# A nanobody against a Bacillota peptidase M4 domain-containing protein

The chemical problem at this site is how to cover exposed aromatic and aliphatic side chains while satisfying the polar and charged groups among them. The target is a peptidase M4 domain-containing protein from Bacillota, possibly a single domain of it, and the binder is a nanobody. All structures and binding effects here come from prediction, not from experiment.

Target sequence: MLRYYYNTWDYWINYRIDIETAIRIALRQVPGRVIKAELDTENGLLVYEVKILTDYGVYEVKINADTGRIIEIDRD

Starting nanobody: QVQLVESGGGLVQAGGSLRLSCAASGSVSVSNMAGWYRQAPGKQRELVAAIVSIASPNYADSVKGRFTLSRDNAKNTVYLQMNSLKPEDTAVYYCNVYWGESYWGQGTQVTVSS

Numbering is sequential along each chain and follows no antibody scheme. In the starting model, the target's loop residue Tyr56 lies among side chains from all three CDRs and the framework. CDR1 also meets the target's Gln29, Val30 and Pro31, CDR2 reaches its strand residues Tyr59, Ile73 and Arg75, and CDR3 touches its Asp55. Each variant carries one nanobody mutation and is compared with the working design, the best so far.

1. The Ser53Pro variant is predicted to fall far short of the working design. Ser53, in CDR2, hydrogen bonds to the target's helical Gln29, and with proline the complex cannot be placed reliably. Proline removes the hydroxyl and restricts the backbone, and either could matter.

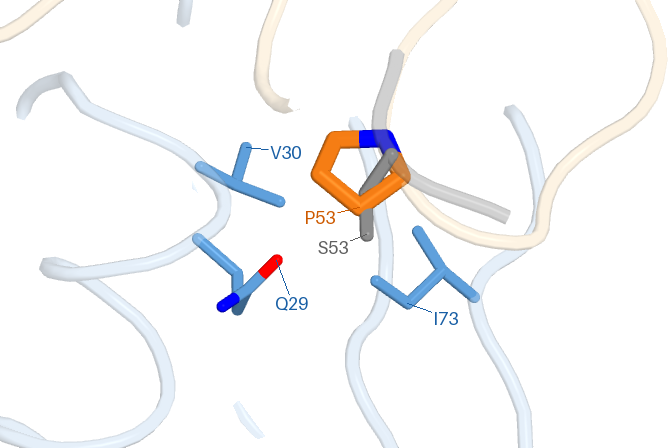
Ser53Pro laid onto the earlier design's pose near the target's Gln29, Val30 and Ile73, with the old side chain gray, the new one orange and target residues blue. In every panel, a dashed line is a polar contact in that particular model; only those that persist from model to model count as bonds in the text.

2. When Asn96Tyr is introduced, predicted binding is greatly weakened. Asn96, in CDR3, hydrogen bonds to the target's Tyr56 through both backbone and side chain. The variant has no dependable binding geometry, perhaps because a second ring cannot fit beside the target's own.

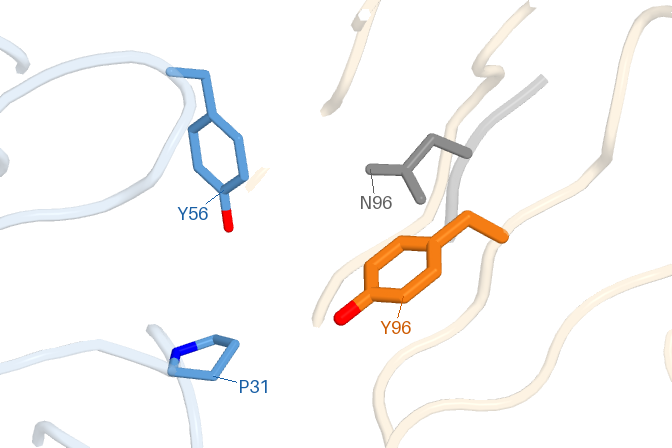
Asn96Tyr with the target's Pro31 and Tyr56.

3. The Gly35Tyr variant's predicted affinity drops sharply. Gly35, in CDR1, makes a backbone hydrogen bond to the target's Tyr56, and the mutation leaves the docking uncertain. Having no side chain, glycine probably leaves space that the target's ring needs.

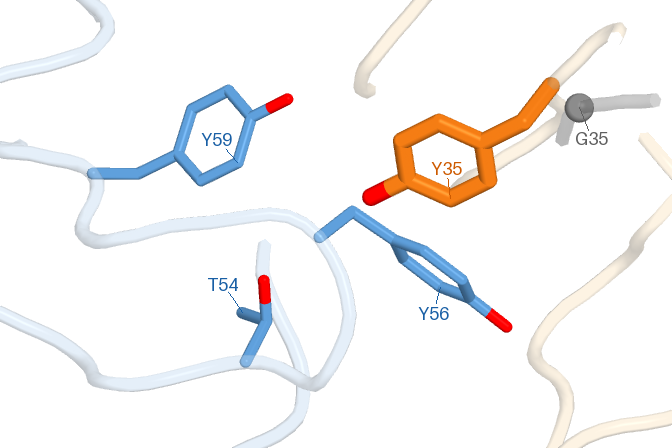
Gly35Tyr with the target's Thr54, Tyr56 and Tyr59.

4. For Ala34Pro, the computed change in binding is a large loss. Ala34, in CDR1, only grazes the target's Tyr56, so its contacts do not explain why no credible complex emerges. Proline may distort the backbone between the nanobody's Met33 and Gly35, both of which engage that tyrosine.

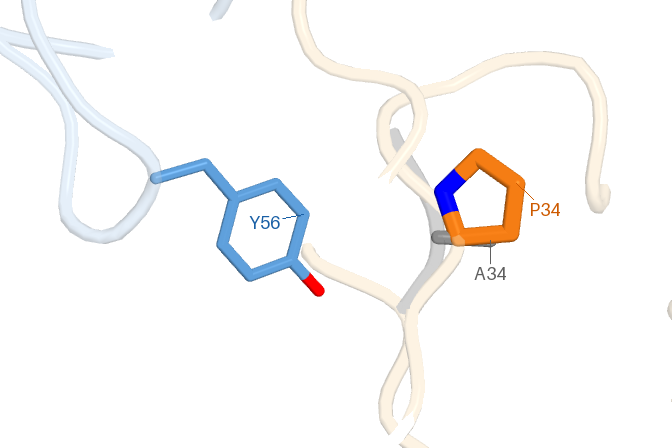
Ala34Pro laid onto the earlier design's pose, with the target's Tyr56.

5. The Ile54Tyr variant underperforms the working design in predicted binding. Ile54, in CDR2, rests against the target's Glu72 and Ile73, whereas tyrosine keeps only Ile73. Elsewhere, the nanobody's Met33 loses the target's Val30, and its Tyr98 loses both hydrogen bonding and packing with Asp55. The larger ring seems to shift how the whole nanobody sits.

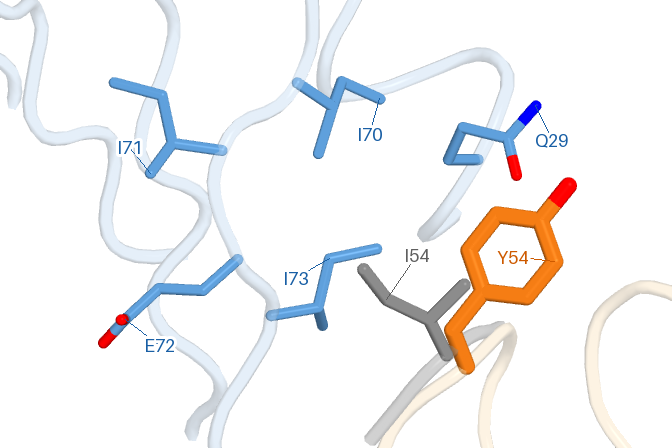
Ile54Tyr with the target's Gln29, Ile70, Ile71, Glu72 and Ile73.

6. With Asn58Phe introduced, predicted binding improves. This CDR2 position lies against the target's Arg75 both before and after. A phenyl ring offers arginine a broader surface than an amide does, and possibly a cation–π interaction, which could explain a gain with no new partner. Phe58 is carried forward in the working design.

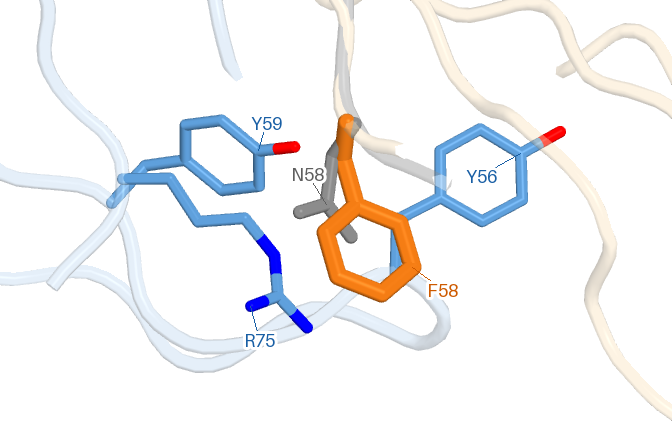
Asn58Phe with the target's Tyr56, Tyr59 and Arg75.

7. The Met33Leu variant's predicted affinity decreases. Met33, in CDR1, spans the target's Val30, Pro31, Thr54 and Tyr56, and leucine holds all but Val30. Both side chains are hydrophobic, so methionine's longer, unbranched reach is the likely difference.

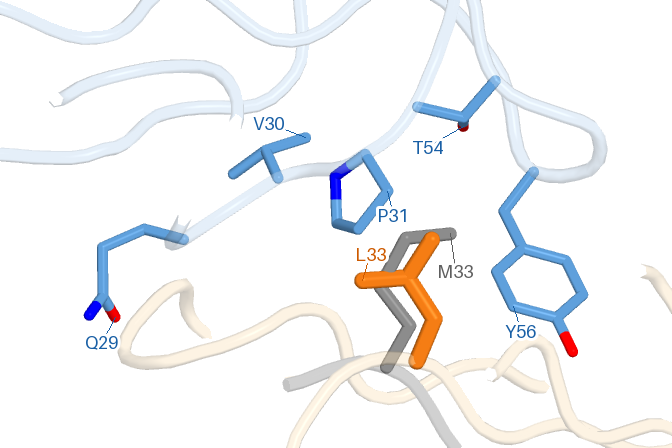
Met33Leu with the target's Gln29, Val30, Pro31, Thr54 and Tyr56.

8. For Ser53Pro, now alongside Phe58, the computed change in binding is a loss. Proline gives up the hydrogen bond to the target's Gln29 and only brushes that residue and Ile73. The nanobody's Tyr37 and Ser102 gain hydrogen bonds to the target's Asp55, but Asn32 loses its bond to the Arg28 backbone, and Gly35 and Tyr37 lose their hold on Tyr56. The new bonds apparently do not make up for what is lost.

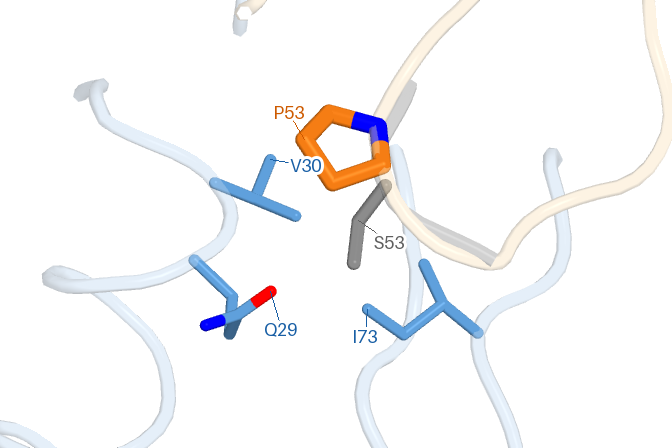
Ser53Pro with the target's Gln29, Val30 and Ile73.

9. The Asn96Leu variant is predicted to outperform the working design. Leucine keeps the backbone hydrogen bond to the target's Tyr56 and trades the side-chain bond for nonpolar contact. The nanobody's Met33 and Tyr98 gain backbone hydrogen bonds to Tyr56, and its Tyr37 leaves that ring and bonds to the target's Asp55 backbone. The bonds from the nanobody's Asn32 to Arg28 and Gly35 to Tyr56 disappear. The target's tyrosine seems to settle better against a hydrophobic wall, though the rearrangement may share the credit. Leu96 joins Phe58 in the working design.

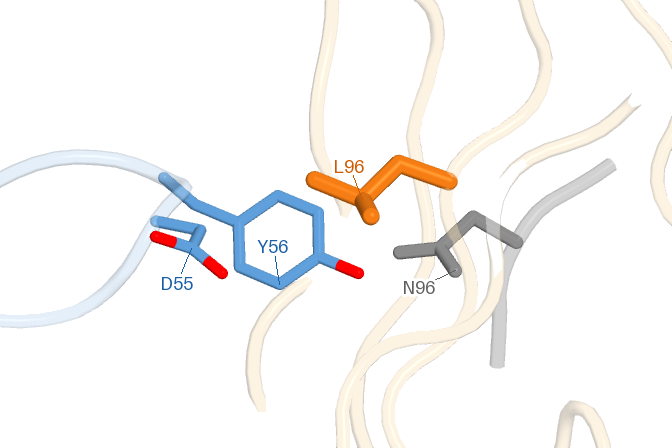
Asn96Leu with the target's Asp55 and Tyr56.

10. When Gly35Tyr is introduced into this working design, predicted binding is severely weakened. Gly35 now has only marginal contact with the target's Tyr56, yet tyrosine again leaves the complex poorly defined. That suggests glycine matters more for the room it leaves than for its earlier hydrogen bond.

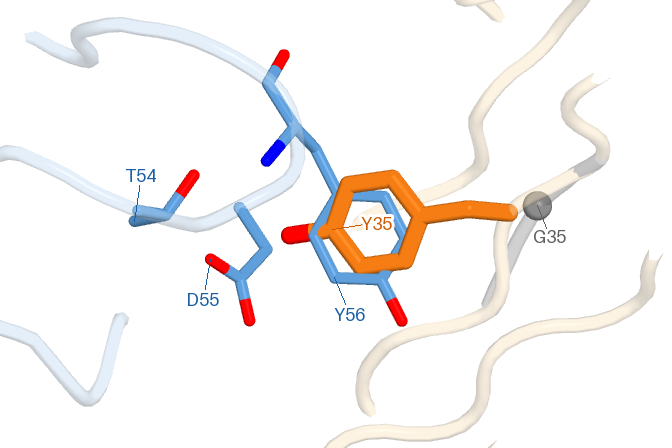
Gly35Tyr laid onto the earlier design's pose, with the target's Thr54, Asp55 and Tyr56.

11. The Gly35Asp variant's predicted affinity falls steeply. Where glycine just skirts the target's Tyr56, even this smaller replacement yields no trustworthy arrangement. Crowding would explain both substitutions here, and a carboxylate near the target's Asp55 could add repulsion.

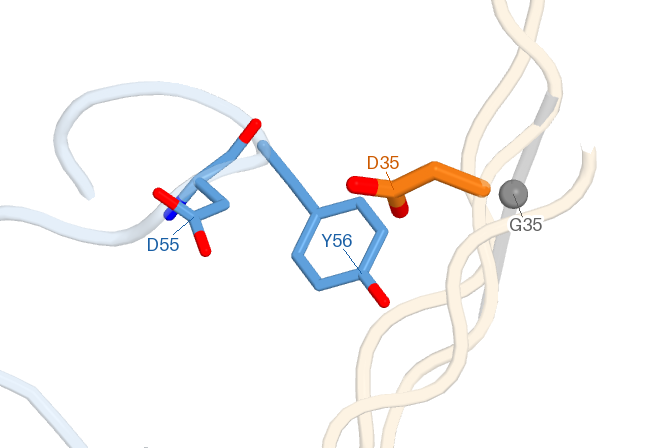
Gly35Asp laid onto the earlier design's pose, with the target's Asp55 and Tyr56.

12. For Leu96Tyr, the computed change in binding is a large decrease. Leucine lies snugly against the target's Tyr56, while the variant cannot be docked with confidence. Tyrosine has now fared badly in place of both asparagine and leucine, consistent with a size limit.

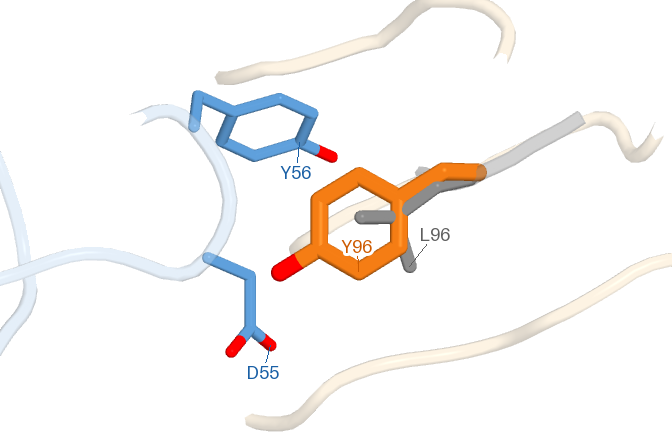
Leu96Tyr laid onto the earlier design's pose, with the target's Asp55 and Tyr56.

13. The Ser53Val variant trails the working design by a wide margin in predicted binding. Valine makes nonpolar contact with the target's Gln29 and Ile73 but cannot replace serine's hydrogen bond. The nanobody's Met33 also loses its contact with Val30 and its backbone bond to Tyr56. Together with the proline variants, this suggests that a small polar group is worth more here than extra packing.

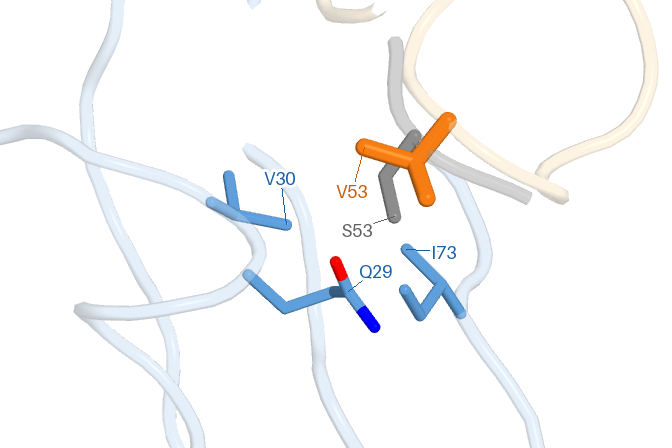
Ser53Val with the target's Gln29, Val30 and Ile73.

14. Introducing Ile54Asp greatly weakens predicted binding. Ile54 meets the target's Ile73 in an aliphatic pairing, and with aspartate no convincing complex forms. A carboxylate is costly to desolvate against such a surface, and the target's Glu72 may repel it.

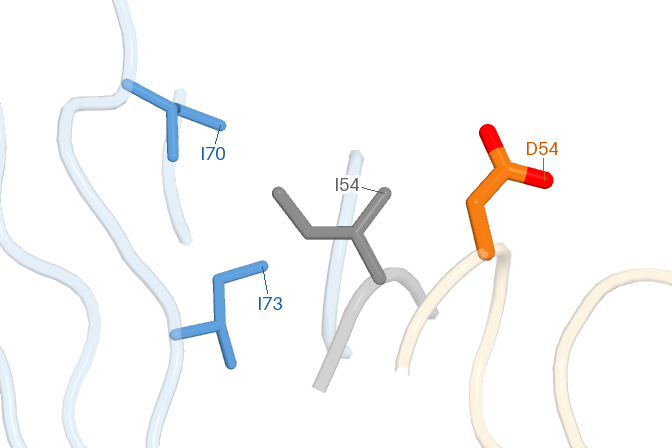
Ile54Asp laid onto the earlier design's pose, with the target's Ile70 and Ile73.

15. The Ala55Phe variant's predicted affinity is much lower. The methyl group of Ala55, in CDR2, tucks against the target's Tyr59 and Ile73. Phenylalanine leaves the nanobody's placement unresolved, probably because the ring is too large for that niche.

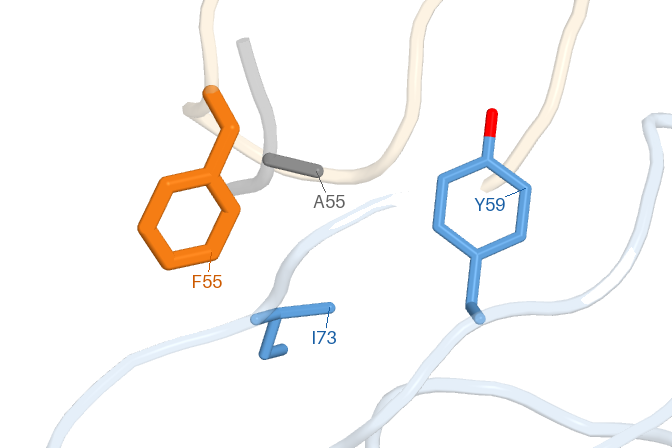
Ala55Phe laid onto the earlier design's pose, with the target's Tyr59 and Ile73.

16. For Phe58Arg, the computed change in binding is a heavy loss. Phe58 lies against the target's Arg75, and the variant has no reliable bound model. Setting one positive charge against another is the likely problem, despite the target's flanking Asp74 and Asp76.

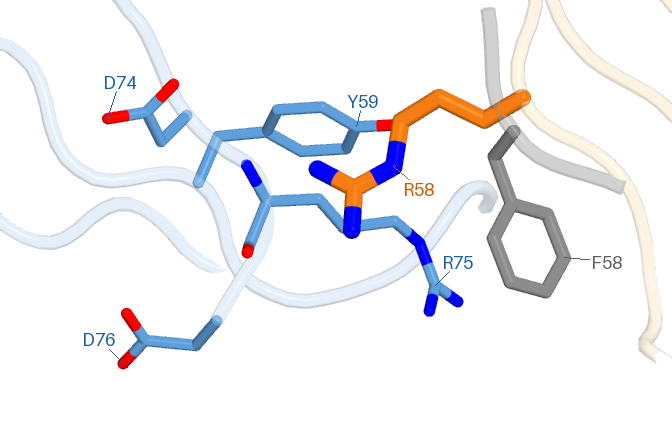
Phe58Arg laid onto the earlier design's pose, with the target's Tyr59, Asp74, Arg75 and Asp76.

17. The Leu96Ile variant is predicted to bind far less well than the working design. Leucine provides packing and a backbone hydrogen bond to the target's Tyr56, but its isomer gives no well-defined complex. Hydrophobicity alone is evidently insufficient. Isoleucine branches at the β-carbon, unlike leucine or asparagine, and may put bulk too near the backbone.

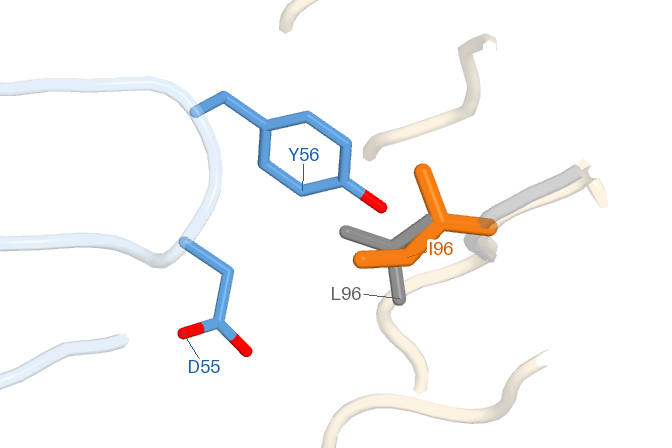
Leu96Ile laid onto the earlier design's pose, with the target's Asp55 and Tyr56.

18. When Val52Ala is introduced, predicted binding is drastically weakened. Val52, in CDR2, bridges the target's Val30, Tyr56 and Tyr59, and with alanine the binding mode becomes uncertain. The shorter side chain presumably leaves a gap where those hydrophobic surfaces meet.

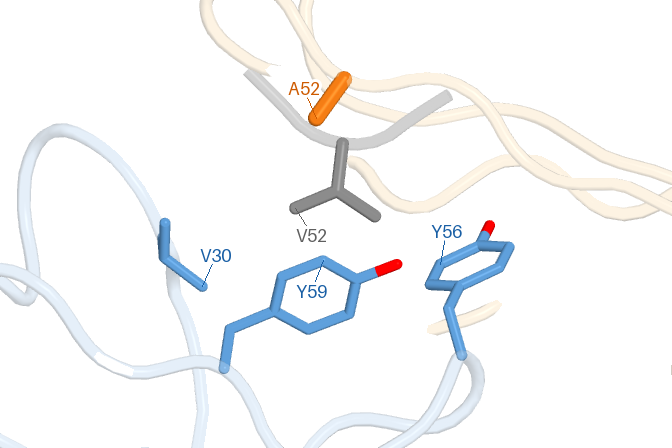
Val52Ala laid onto the earlier design's pose, with the target's Val30, Tyr56 and Tyr59.

19. The Met33Thr variant's predicted affinity decreases greatly. Met33 covers the target's Val30, Pro31 and Tyr56 and makes a backbone hydrogen bond to the last. Threonine, shorter and more polar, gives no dependable complex. As with leucine, lack of reach is a plausible cause.

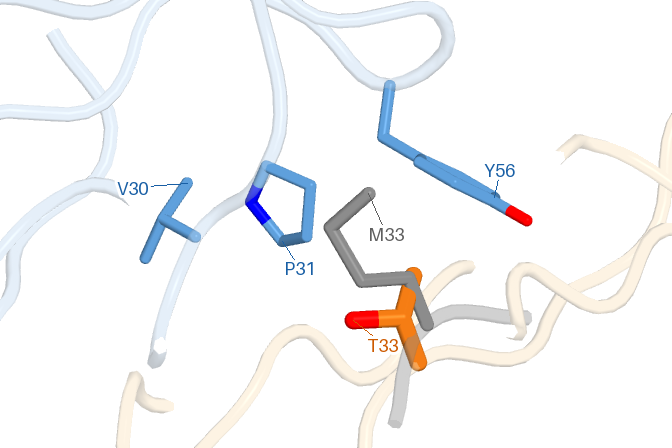
Met33Thr with the target's Val30, Pro31 and Tyr56.

The best design overall carries Asn58Phe+Asn96Leu. It is predicted to bind far better than the starting nanobody, although confidence in its modelled interface is only moderate.

Final nanobody: QVQLVESGGGLVQAGGSLRLSCAASGSVSVSNMAGWYRQAPGKQRELVAAIVSIASPFYADSVKGRFTLSRDNAKNTVYLQMNSLKPEDTAVYYCLVYWGESYWGQGTQVTVSS

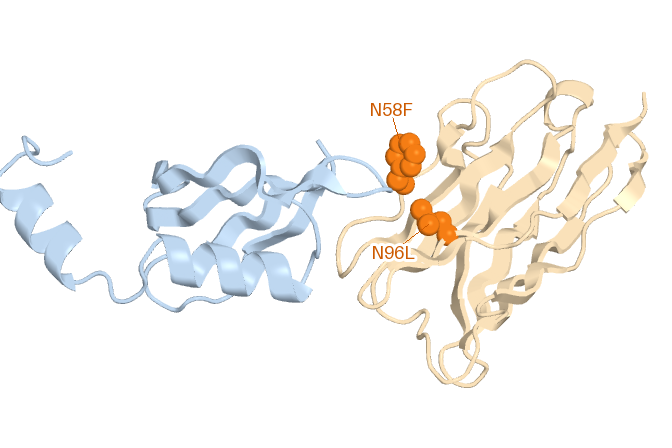
The whole final complex, with the target pale blue, the nanobody pale orange and the side chains that differ from the start as orange spheres.

Above all, the predictions favor a close-fitting, largely hydrophobic pocket for the target's Tyr56. The nanobody's Met33, Leu47, Ala50, Val52 and Leu96 line it, and Met33, Leu96 and Tyr98 add backbone hydrogen bonds. Position 96 does best with leucine, position 35 with glycine, and position 33 with a long nonpolar chain that also reaches the target's Val30 and Pro31. Position 52 appears to need valine's bulk.

Along CDR2, the predictions favor a small hydrogen-bonding serine at 53 for the target's Gln29, an aliphatic side chain at 54 for Ile73, a small one at 55 beside Tyr59, and an aromatic ring at 58 for Arg75. The nanobody's Asn32, Tyr37 and Ser102 add hydrogen bonds to the target's Gln29 and Asp55 in the final model, though these positions were not varied.

The changes the predictions argue against are rings at nanobody positions 35, 54, 55 and 96, β-branching at 96, shorter side chains at 33 and 52, proline at 34 and 53, valine at 53, negative charge at 35 and 54, and positive charge facing the target's Arg75.